The target is a bacterial KTSC domain-containing protein: MPRMQPVESSSIEAVGFEPTRNELTVRFVGGGTYVYGMVPRSVFDDLLAAESKGRFVNQRIKPRYPFRKA

The starting binder is an antibody Fv: VH: EVQLVESGGGLVQPGGSLRLSCAASGFTFSSSWMNWVRQAPGKGLEWVGEITKGSNDATTHYAESVKGRFTISRDDSKNSLYLQMNSLKTEDTAVYYCARLPPFGSGSGSDLYDVDPWGQGTTVTVSS VL: DIVMTQTPLSLSVTPGQPASISCKSSQSLTDSDGNIYLNWVLQKPGQSPQRLIYEGSKRSSGVPDRFSGSGSGTDFTLKISRVEAEDVGVYYCMQDLFYWTFGQGTKLEIK

The predicted pose of the binder on its target:
């Protein structure tokens, strides 16, 4: 289970990354927690640096990576 | 200044292969997600595919019309993007452009929105 | 894929007159946070494409304020308040929510 870090976003509460599995975990405001697979560490770093984390997840994560509800 | 220069276009017969290159300068190529876009003669723009950042873990995605035939790769040490085109068809005839996906709000390259250039293009003609 | 449909496909305008181009998408390009994933791209004759408008309504640097973008959801509009000769070319709407897809293009001419 990755360490979750809160983020400033209207749609995302927190994110975490498990580097040994290349898994990104996203906890959504008012929604579930999702695990995205095959996410490179560099993509997670970009998410943390993004001005809009919600836009980054919608545009760059959701279309590209397989996921499961945690 | 941000520059993208495509090369490697030419005349090729159906079923043939061709490799396009895109040389990048004026920005941190290794941090950039890159796209290929094409334009058939007298037609509109068509997205071909993308490659994410990463030297060994970049991922690619392709338009259905080219999936299985085209391969996008990158060499960050050469600031270069590639498009390997196999099993070419006459409908692949087009000008091919490389384009950068603009970085999110980092502040580096303060003119990102007005300097989202496409290259000049390289022409591929598939004809018997 | 998200399908983008432009109307009209061709537009002939007297200099100084307004022009308007419509773009419809097959899926919403506005998310629940209000982010907009719609762009307008201009290809002038003999040139490579260039982005005019991003995020629905934001002008790229150097784009004159006579260009304005508006809309949300699935319906978007590009307006040119007073067309000038340098505005000729083909205008594409483009979505960047789910990879990229382009509208068919609208050719703007001066009559």
């Amino acid at each position: 289970m990755p360490r979750m870090q809160p983020v400033e976003s209207s749609s995302i509460e927190a994110v975490g990354f498990e580097p040994t599995r290349n898994e990104l975990t996203v906890r959504f405001v008012g929604g579930g927690t999702y695990v995205y697979g095959m996410v490179p560490r560099s993509v997670f770093d970009d998410l943390l640096a993004a001005e809009s984390k919600g836009r980054f997840v919608n545009q760059r994560i959701k279309p590209r990576y397989p996921f499961r509800k945690a | 200044e941000v520059q993208l220069v495509e090369s490697g276009g030419g005349l090729v017969q159906p079923g043939g292969s061709l490799r396009l290159s895109c040389a990048a300068s004026g920005f941190t190529f290794s941090s950039s997600w890159m796209n290929w876009v094409r334009q058939a003669p007298g037609k509109g723009l068509e997205w071909v595919g993308e490659i994410t950042k990463g030297s060994n873990d970049a991922t690619t995605h392709y338009a259905e019309s080219v999936k299985g035939r085209f391969t996008i790769s990158r060499d960050d040490s050469k600031n270069s993007l590639y498009l390997q085109m196999n099993s070419l068809k006459t409908e692949d005839t087009a000008v091919y452009y490389c384009a950068r996906l603009p970085p999110f709000g980092s502040g580096s390259g303060s003119d990102l929105y007005d300097v989202d250039p496409w290259g000049q293009g390289t022409t591929v003609t598939v004809s018997s | 894929d998200i399908v983008m449909t432009q109307t009209p496909l061709s537009l002939s305008v007297t200099p100084g007159q307004p022009a308007s181009i419509s773009c419809k998408s097959s899926q919403s390009l506005t998310d629940s946070d209000g982010n907009i994933y719609l762009n307008w791209v201009l290809q002038k004759p003999g040139q490579s494409p260039q982005r005019l408008i991003y995020e629905g309504s934001k002008r790229s640097s150097g784009v004159p304020d006579r260009f304005s973008g508006s809309g949300s959801g699935t319906d978007f509009t590009l307006k040119i308040s007073r067309v000038e000769a340098e505005d000729v070319g083909v205008y594409y709407c483009m979505q960047d929510l789910f990879y990229w897809t382009f509208g068919q293009g609208t050719k703007l001419e001066i009559k």

The site is largely helical, with target Arg55, Asn58, Gln59 and Arg60 along one stretch, Val43 and Asp46 on another, and loops supplying Ser10, Ser11, Pro63 and Arg64. Binder residues are marked VH or VL, unmarked residues belong to the target, and numbering runs sequentially along each chain. Every structure and binding outcome here is a prediction from a modeled interface, not a measurement. Each candidate is built on the template, the best design so far.

The first candidate combines VH Thr59→Met/VH Gly105→Asn/VL Asp33→His. The two VH residues only graze Tyr65 and Glu51, respectively, while the VL aspartate hydrogen-bonds to Ser10 and Ser11. The predicted outcome is a loss in target engagement. No reliable pose emerges. Losing the serine bonds could contribute, but the three mutations cannot be separated.

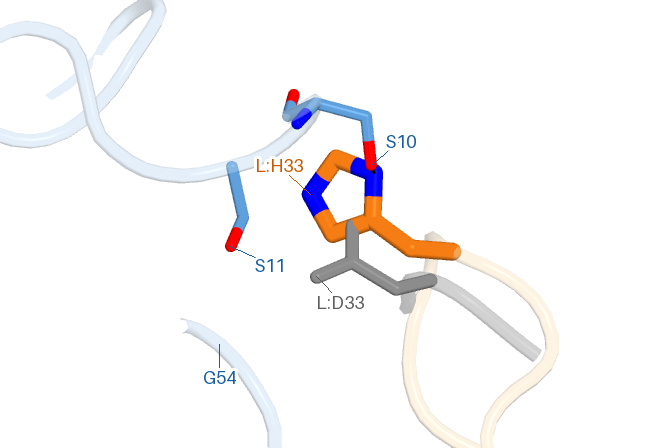
VL Asp33→His beside target Ser10, Ser11 and Gly54, with the old side chain gray, the new one orange and target residues blue. Dashes in these pictures mark polar contacts in a single prediction; the text goes by what most predictions agree on, which may be fewer bonds.

Next comes VH Leu101→Gln/VL Asp33→His/VL Asn35→Tyr, replacing the same aspartate along with residues that rest against Arg60 (the leucine) and Arg55 (the asparagine). The change is predicted to hurt binding. Again the complex cannot be modeled with confidence, and the shared histidine is only a suspect.

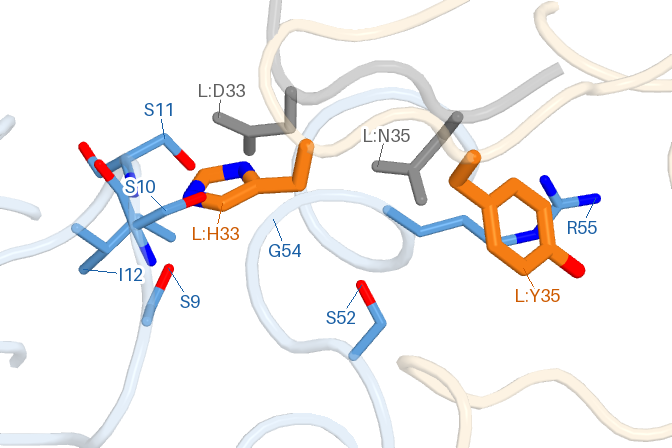
VL Asp33→His/VL Asn35→Tyr laid onto the template's pose, near target Ser10, Ser11 and Arg55.

VL Tyr99→Phe removes a hydroxyl in CDR-L3, where the tyrosine lies against Pro63 and Arg64 and hydrogen-bonds to the Pro63 backbone. Relative to the template, this makes a better predicted binder, and the mutation is carried forward. The ring keeps both packing contacts. Perhaps the hydrogen bond does not repay the cost of stripping water from the hydroxyl.

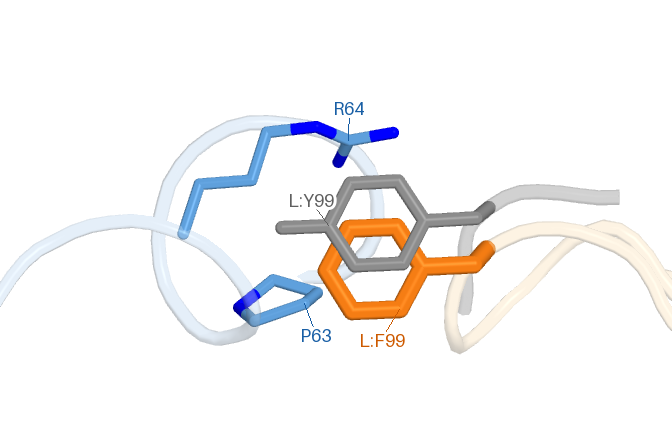
VL Tyr99→Phe with target Pro63 and Arg64.

VL Tyr37→His alters a CDR-L1 ring that leans on Arg55. The computed outcome is a large loss, with no dependable pose to inspect. A smaller, more polar ring may be a poorer platform for the arginine.

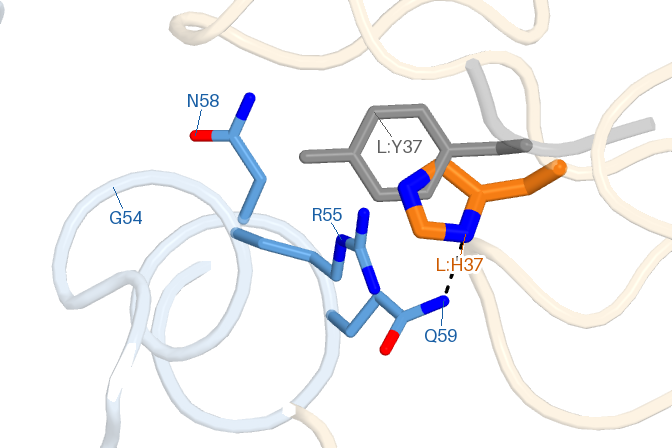
VL Tyr37→His near target Arg55, Asn58 and Gln59.

In CDR-H2, VH Asp57→Pro changes a residue nestled against Pro40. The change is expected to hurt binding. Proline keeps that contact, and the VH Gly107 backbone gains a hydrogen bond to Glu51, so the contacts do not explain the decline.

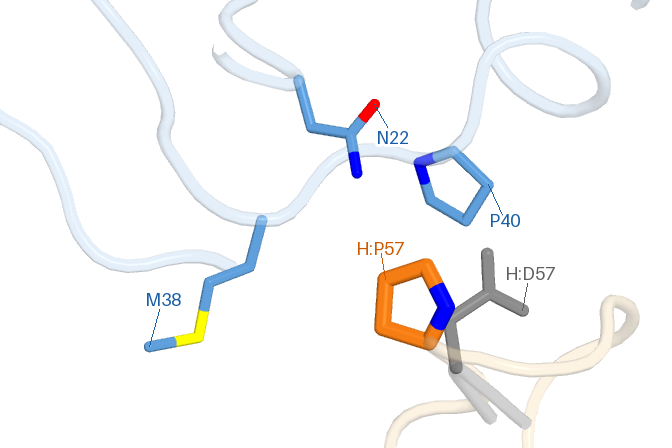
VH Asp57→Pro with target Asn22, Met38 and Pro40.

Another candidate carries VH Lys53→Arg/VH Asp57→Pro/VL Asp96→Phe. In the template, the lysine touches Val43 and forms a salt bridge with Asp46, VH Asp57 meets Pro40, and VL Asp96 hydrogen-bonds to Gln59 through both backbone and side chain. The result is a far poorer predicted binder. Arginine preserves the salt bridge, but proline only brushes Pro40, and phenylalanine trades the side-chain bond to Gln59 for packing. VH Trp33 also loses Val43, and VH Pro102 its backbone bond to Arg60, suggesting that the combination disturbs the wider fit.

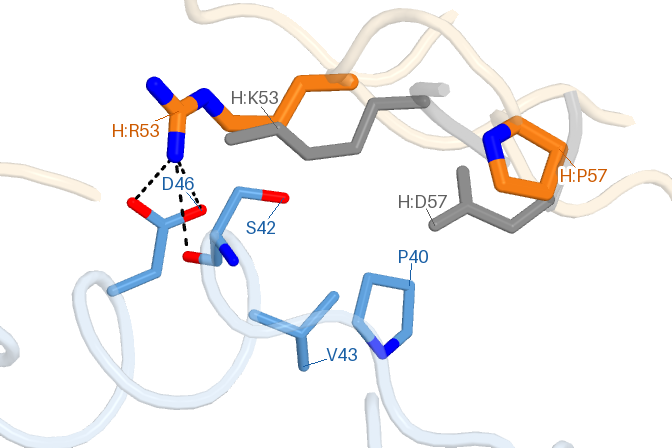
VH Lys53→Arg/VH Asp57→Pro beside target Pro40, Ser42, Val43 and Asp46.

VL Asp31→Asn neutralizes a CDR-L1 side chain that hydrogen-bonds to Asn58. The modeled outcome is a large loss in engagement. The new amide scarcely reaches Asn58, and VL Asp33 loses both serine bonds, although VH Phe104 gains contact with Gln59. Since the shape hardly changes, the negative charge probably helps position this loop near the positive Arg55.

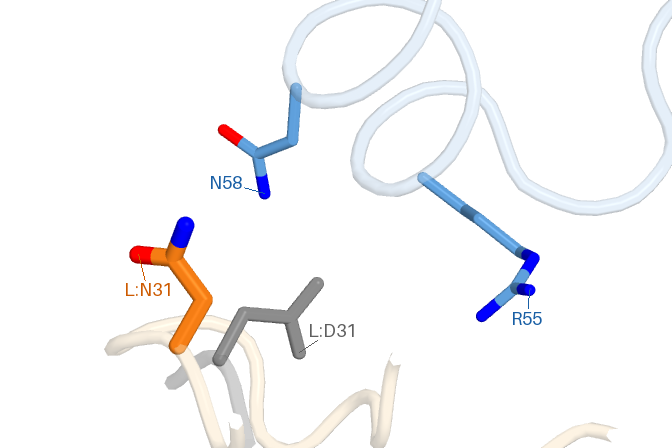
VL Asp31→Asn with target Arg55 and Asn58.

VH Phe104→Ala trims a CDR-H3 ring that sits among Ala50, Arg55, Phe56 and Arg60. The change hurts predicted binding. Only the Phe56 contact survives, presumably because a methyl group cannot span the surface that the ring covers.

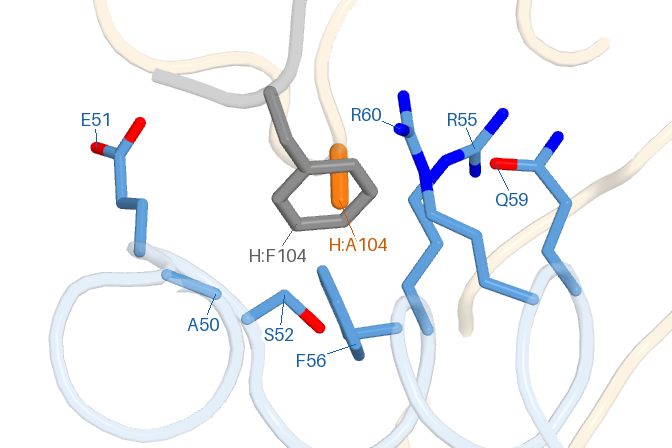
VH Phe104→Ala among target Ala50, Arg55, Phe56 and Arg60.

VL Asn35→Ile puts a branched hydrophobic side chain where asparagine rests on Arg55. Relative to the template, it makes a much poorer predicted binder. Isoleucine only skims Ser52 and Arg55, and while VL Tyr37 picks up Gln59, VH Asp57 loses Pro40. Branching close to the backbone may suit this part of CDR-L1 badly.

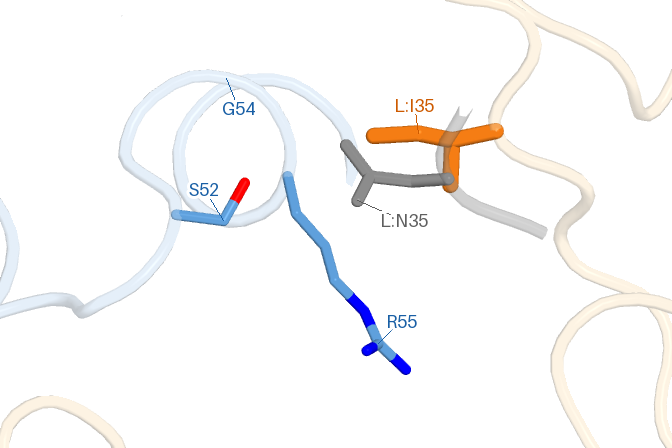
VL Asn35→Ile near target Ser52, Gly54 and Arg55.

VL Asp31→Thr offers a hydroxyl in place of the carboxylate that bonds to Asn58. The predicted outcome is a large loss, and the pose is uncertain. Two different neutral residues now fare badly here, strengthening the inference that the carboxylate matters.

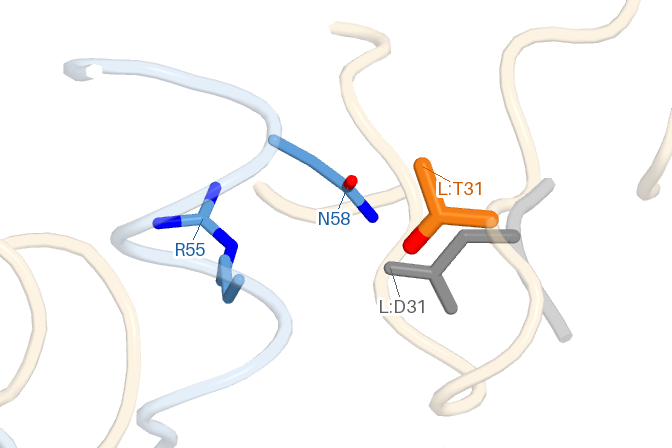
VL Asp31→Thr laid onto the template's pose, with target Arg55 and Asn58.

VL Asp33→Thr makes the same swap at the partner of Ser10 and Ser11. This change is computed to hurt binding severely. There is no trustworthy pose, but this time the position is tested alone. A carboxylate, with two oxygens to accept hydrogen bonds, plausibly suits adjacent serines better than threonine or histidine does.

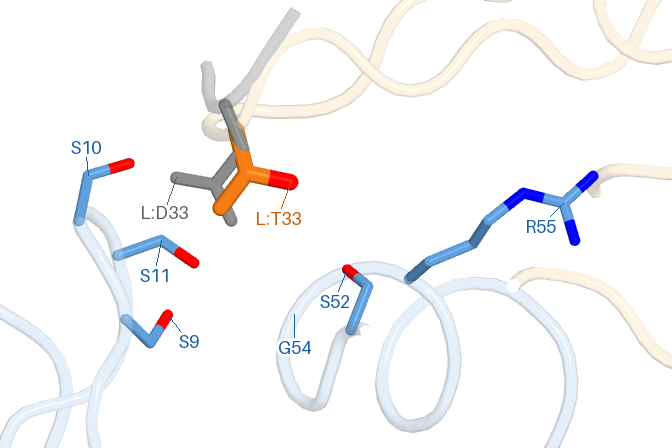
VL Asp33→Thr laid onto the template's pose, near target Ser10, Ser11 and Arg55.

VH Glu50→Gln takes the charge off a CDR-H2 residue that lies against Arg64 in a salt bridge. It makes a roughly equivalent predicted binder, and the template keeps glutamate. Glutamine hydrogen-bonds to Arg64, as do VH Thr59 and VH His61, while VH Thr52 adds packing. These new contacts may compensate for the missing salt bridge.

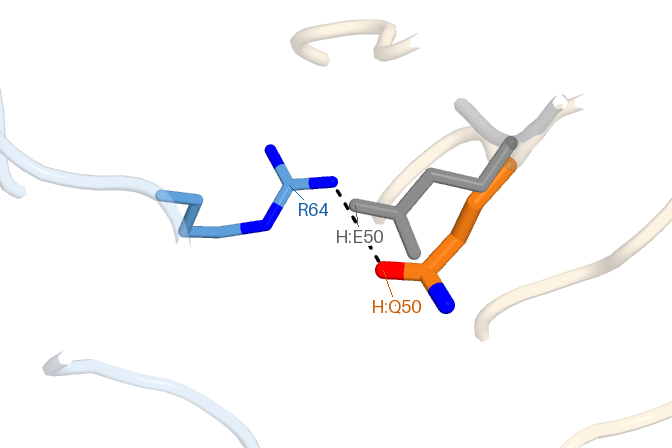
VH Glu50→Gln with target Arg64.

VH Lys53→Ser/VH Leu101→Pro/VL Phe98→Tyr spans three loops. The lysine touches Val43 and pairs with Asp46, the leucine meets Arg60, and the phenylalanine lies on Pro63. The predicted outcome is a large improvement, and all three mutations join the template.

Serine hydrogen-bonds to Asp46, proline makes only glancing contact with Arg60, and tyrosine stays on Pro63. VH Trp33 gains a hydrogen bond to Asp46, VH Thr52 settles against Val43, and VH Asp57 bonds to the Arg41 backbone. Meanwhile, VH Phe104 loses Arg55 and VL Asp33 loses Ser10. The shorter serine may let CDR-H2 sit closer to the helix, but no mutation can be credited individually.

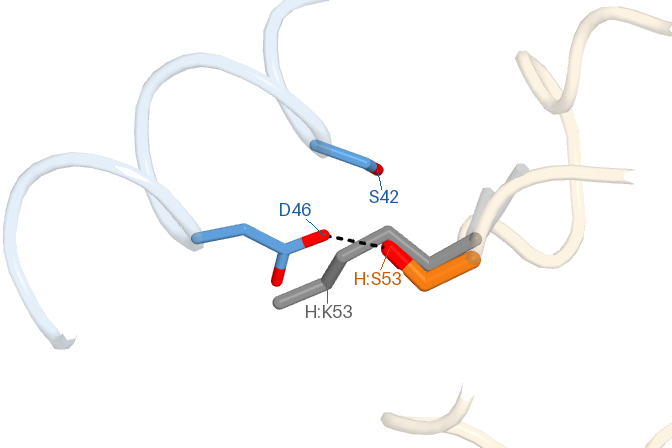
VH Lys53→Ser near target Ser42 and Asp46, with the old binder laid onto the new pose.

On this template comes VH Phe104→Ser/VL Asn35→Gly/VL Asp96→Ala. The ring now contacts Asp46, Ala50, Phe56 and Arg60, the asparagine just grazes Arg55, and the aspartate bonds to Gln59. The change is predicted to hurt binding badly. The pose shifts, with serine hydrogen-bonding to Gln59, glycine still grazing Arg55, and alanine keeping only the backbone bond to Gln59. VH Ser53 gains a backbone bond to Ser42, but VH Pro102 loses its bond to Arg60, VL Asp33 its bond to Ser11, and VL Phe99 its contact with Pro63. Shrinking three side chains probably removes too much support.

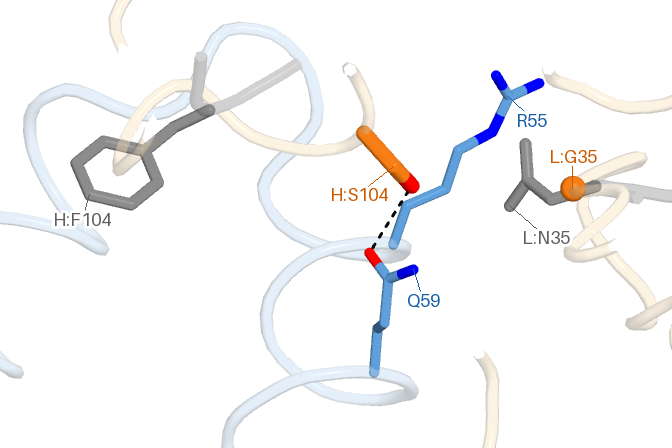
VH Phe104→Ser/VL Asn35→Gly near target Arg55 and Gln59, with the old binder laid onto the new pose.

VL Tyr37→Leu substitutes an aliphatic side chain for a ring that now touches both Arg55 and Gln59. Relative to the template, it makes a far poorer predicted binder. Leucine retains both contacts. VH Phe104 loses Asp46, but VL Asp31 and VL Ser32 gain contacts with Asn58, and VH Ser53 with Ser42. This hardly explains the drop, though the leucine and histidine results together suggest that tyrosine's broad phenol ring matters.

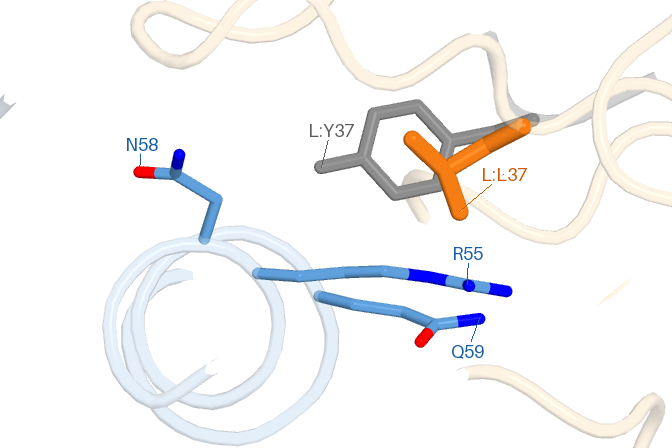
VL Tyr37→Leu with target Arg55, Asn58 and Gln59.

VH Ser106→Tyr/VH Ser108→Asn/VL Asp33→His changes two CDR-H3 serines, the first brushing Glu51 and the second lacking any stable target contact, plus the aspartate bonded to Ser11. The computed outcome is a large loss, without a reliable pose. That fits the other replacements of VL Asp33, although the VH mutations may contribute.

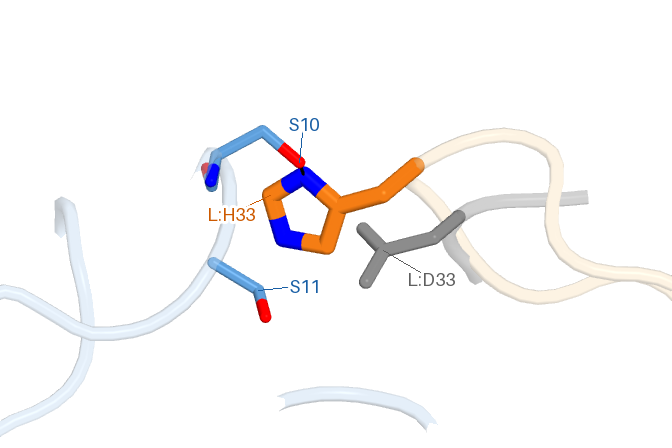
VL Asp33→His beside target Ser10 and Ser11.

The best design overall, predicted to bind far better than the start, carries VH Lys53→Ser/VH Leu101→Pro/VL Phe98→Tyr/VL Tyr99→Phe: VH: EVQLVESGGGLVQPGGSLRLSCAASGFTFSSSWMNWVRQAPGKGLEWVGEITSGSNDATTHYAESVKGRFTISRDDSKNSLYLQMNSLKTEDTAVYYCARPPPFGSGSGSDLYDVDPWGQGTTVTVSS VL: DIVMTQTPLSLSVTPGQPASISCKSSQSLTDSDGNIYLNWVLQKPGQSPQRLIYEGSKRSSGVPDRFSGSGSGTDFTLKISRVEAEDVGVYYCMQDLYFWTFGQGTKLEIK

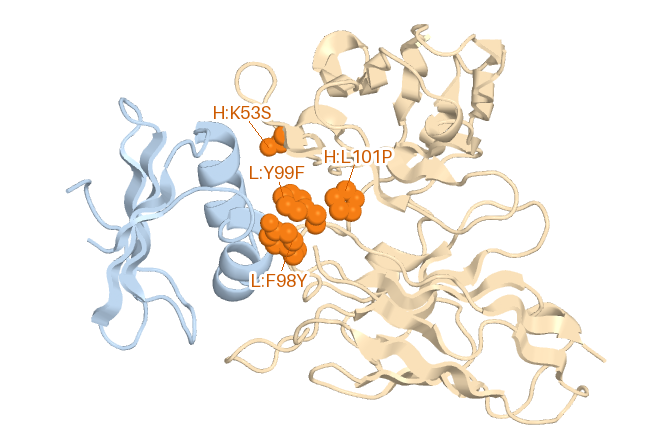
The final complex, with the target pale blue, the binder pale orange and side chains that differ from the start as orange spheres.

Against this target, the predictions favor aromatic packing supported by well-placed polar groups. VH Trp33 covers Val43, Arg60 and Arg64, VH Phe104 reaches across Ala50, Phe56 and Arg60, and VL Tyr37 lies against Arg55 and Gln59. Rings at VL positions 98 and 99 meet Pro63, with phenylalanine preferred to tyrosine at 99.

For polar contacts, they favor aspartates at VL positions 31 and 33, facing Asn58 and the serine loop, and the best design retains VL Asp96 opposite Gln59. VH Ser53 opposite Asp46 is favored as part of a set with VH Pro101 and VL Tyr98. Arg64 is more tolerant, accepting glutamate or glutamine at VH position 50.

The predictions argue against neutralizing either of those CDR-L1 aspartates, shrinking VH Phe104 or VL Tyr37, and introducing isoleucine at VL position 35 or proline at VH position 57.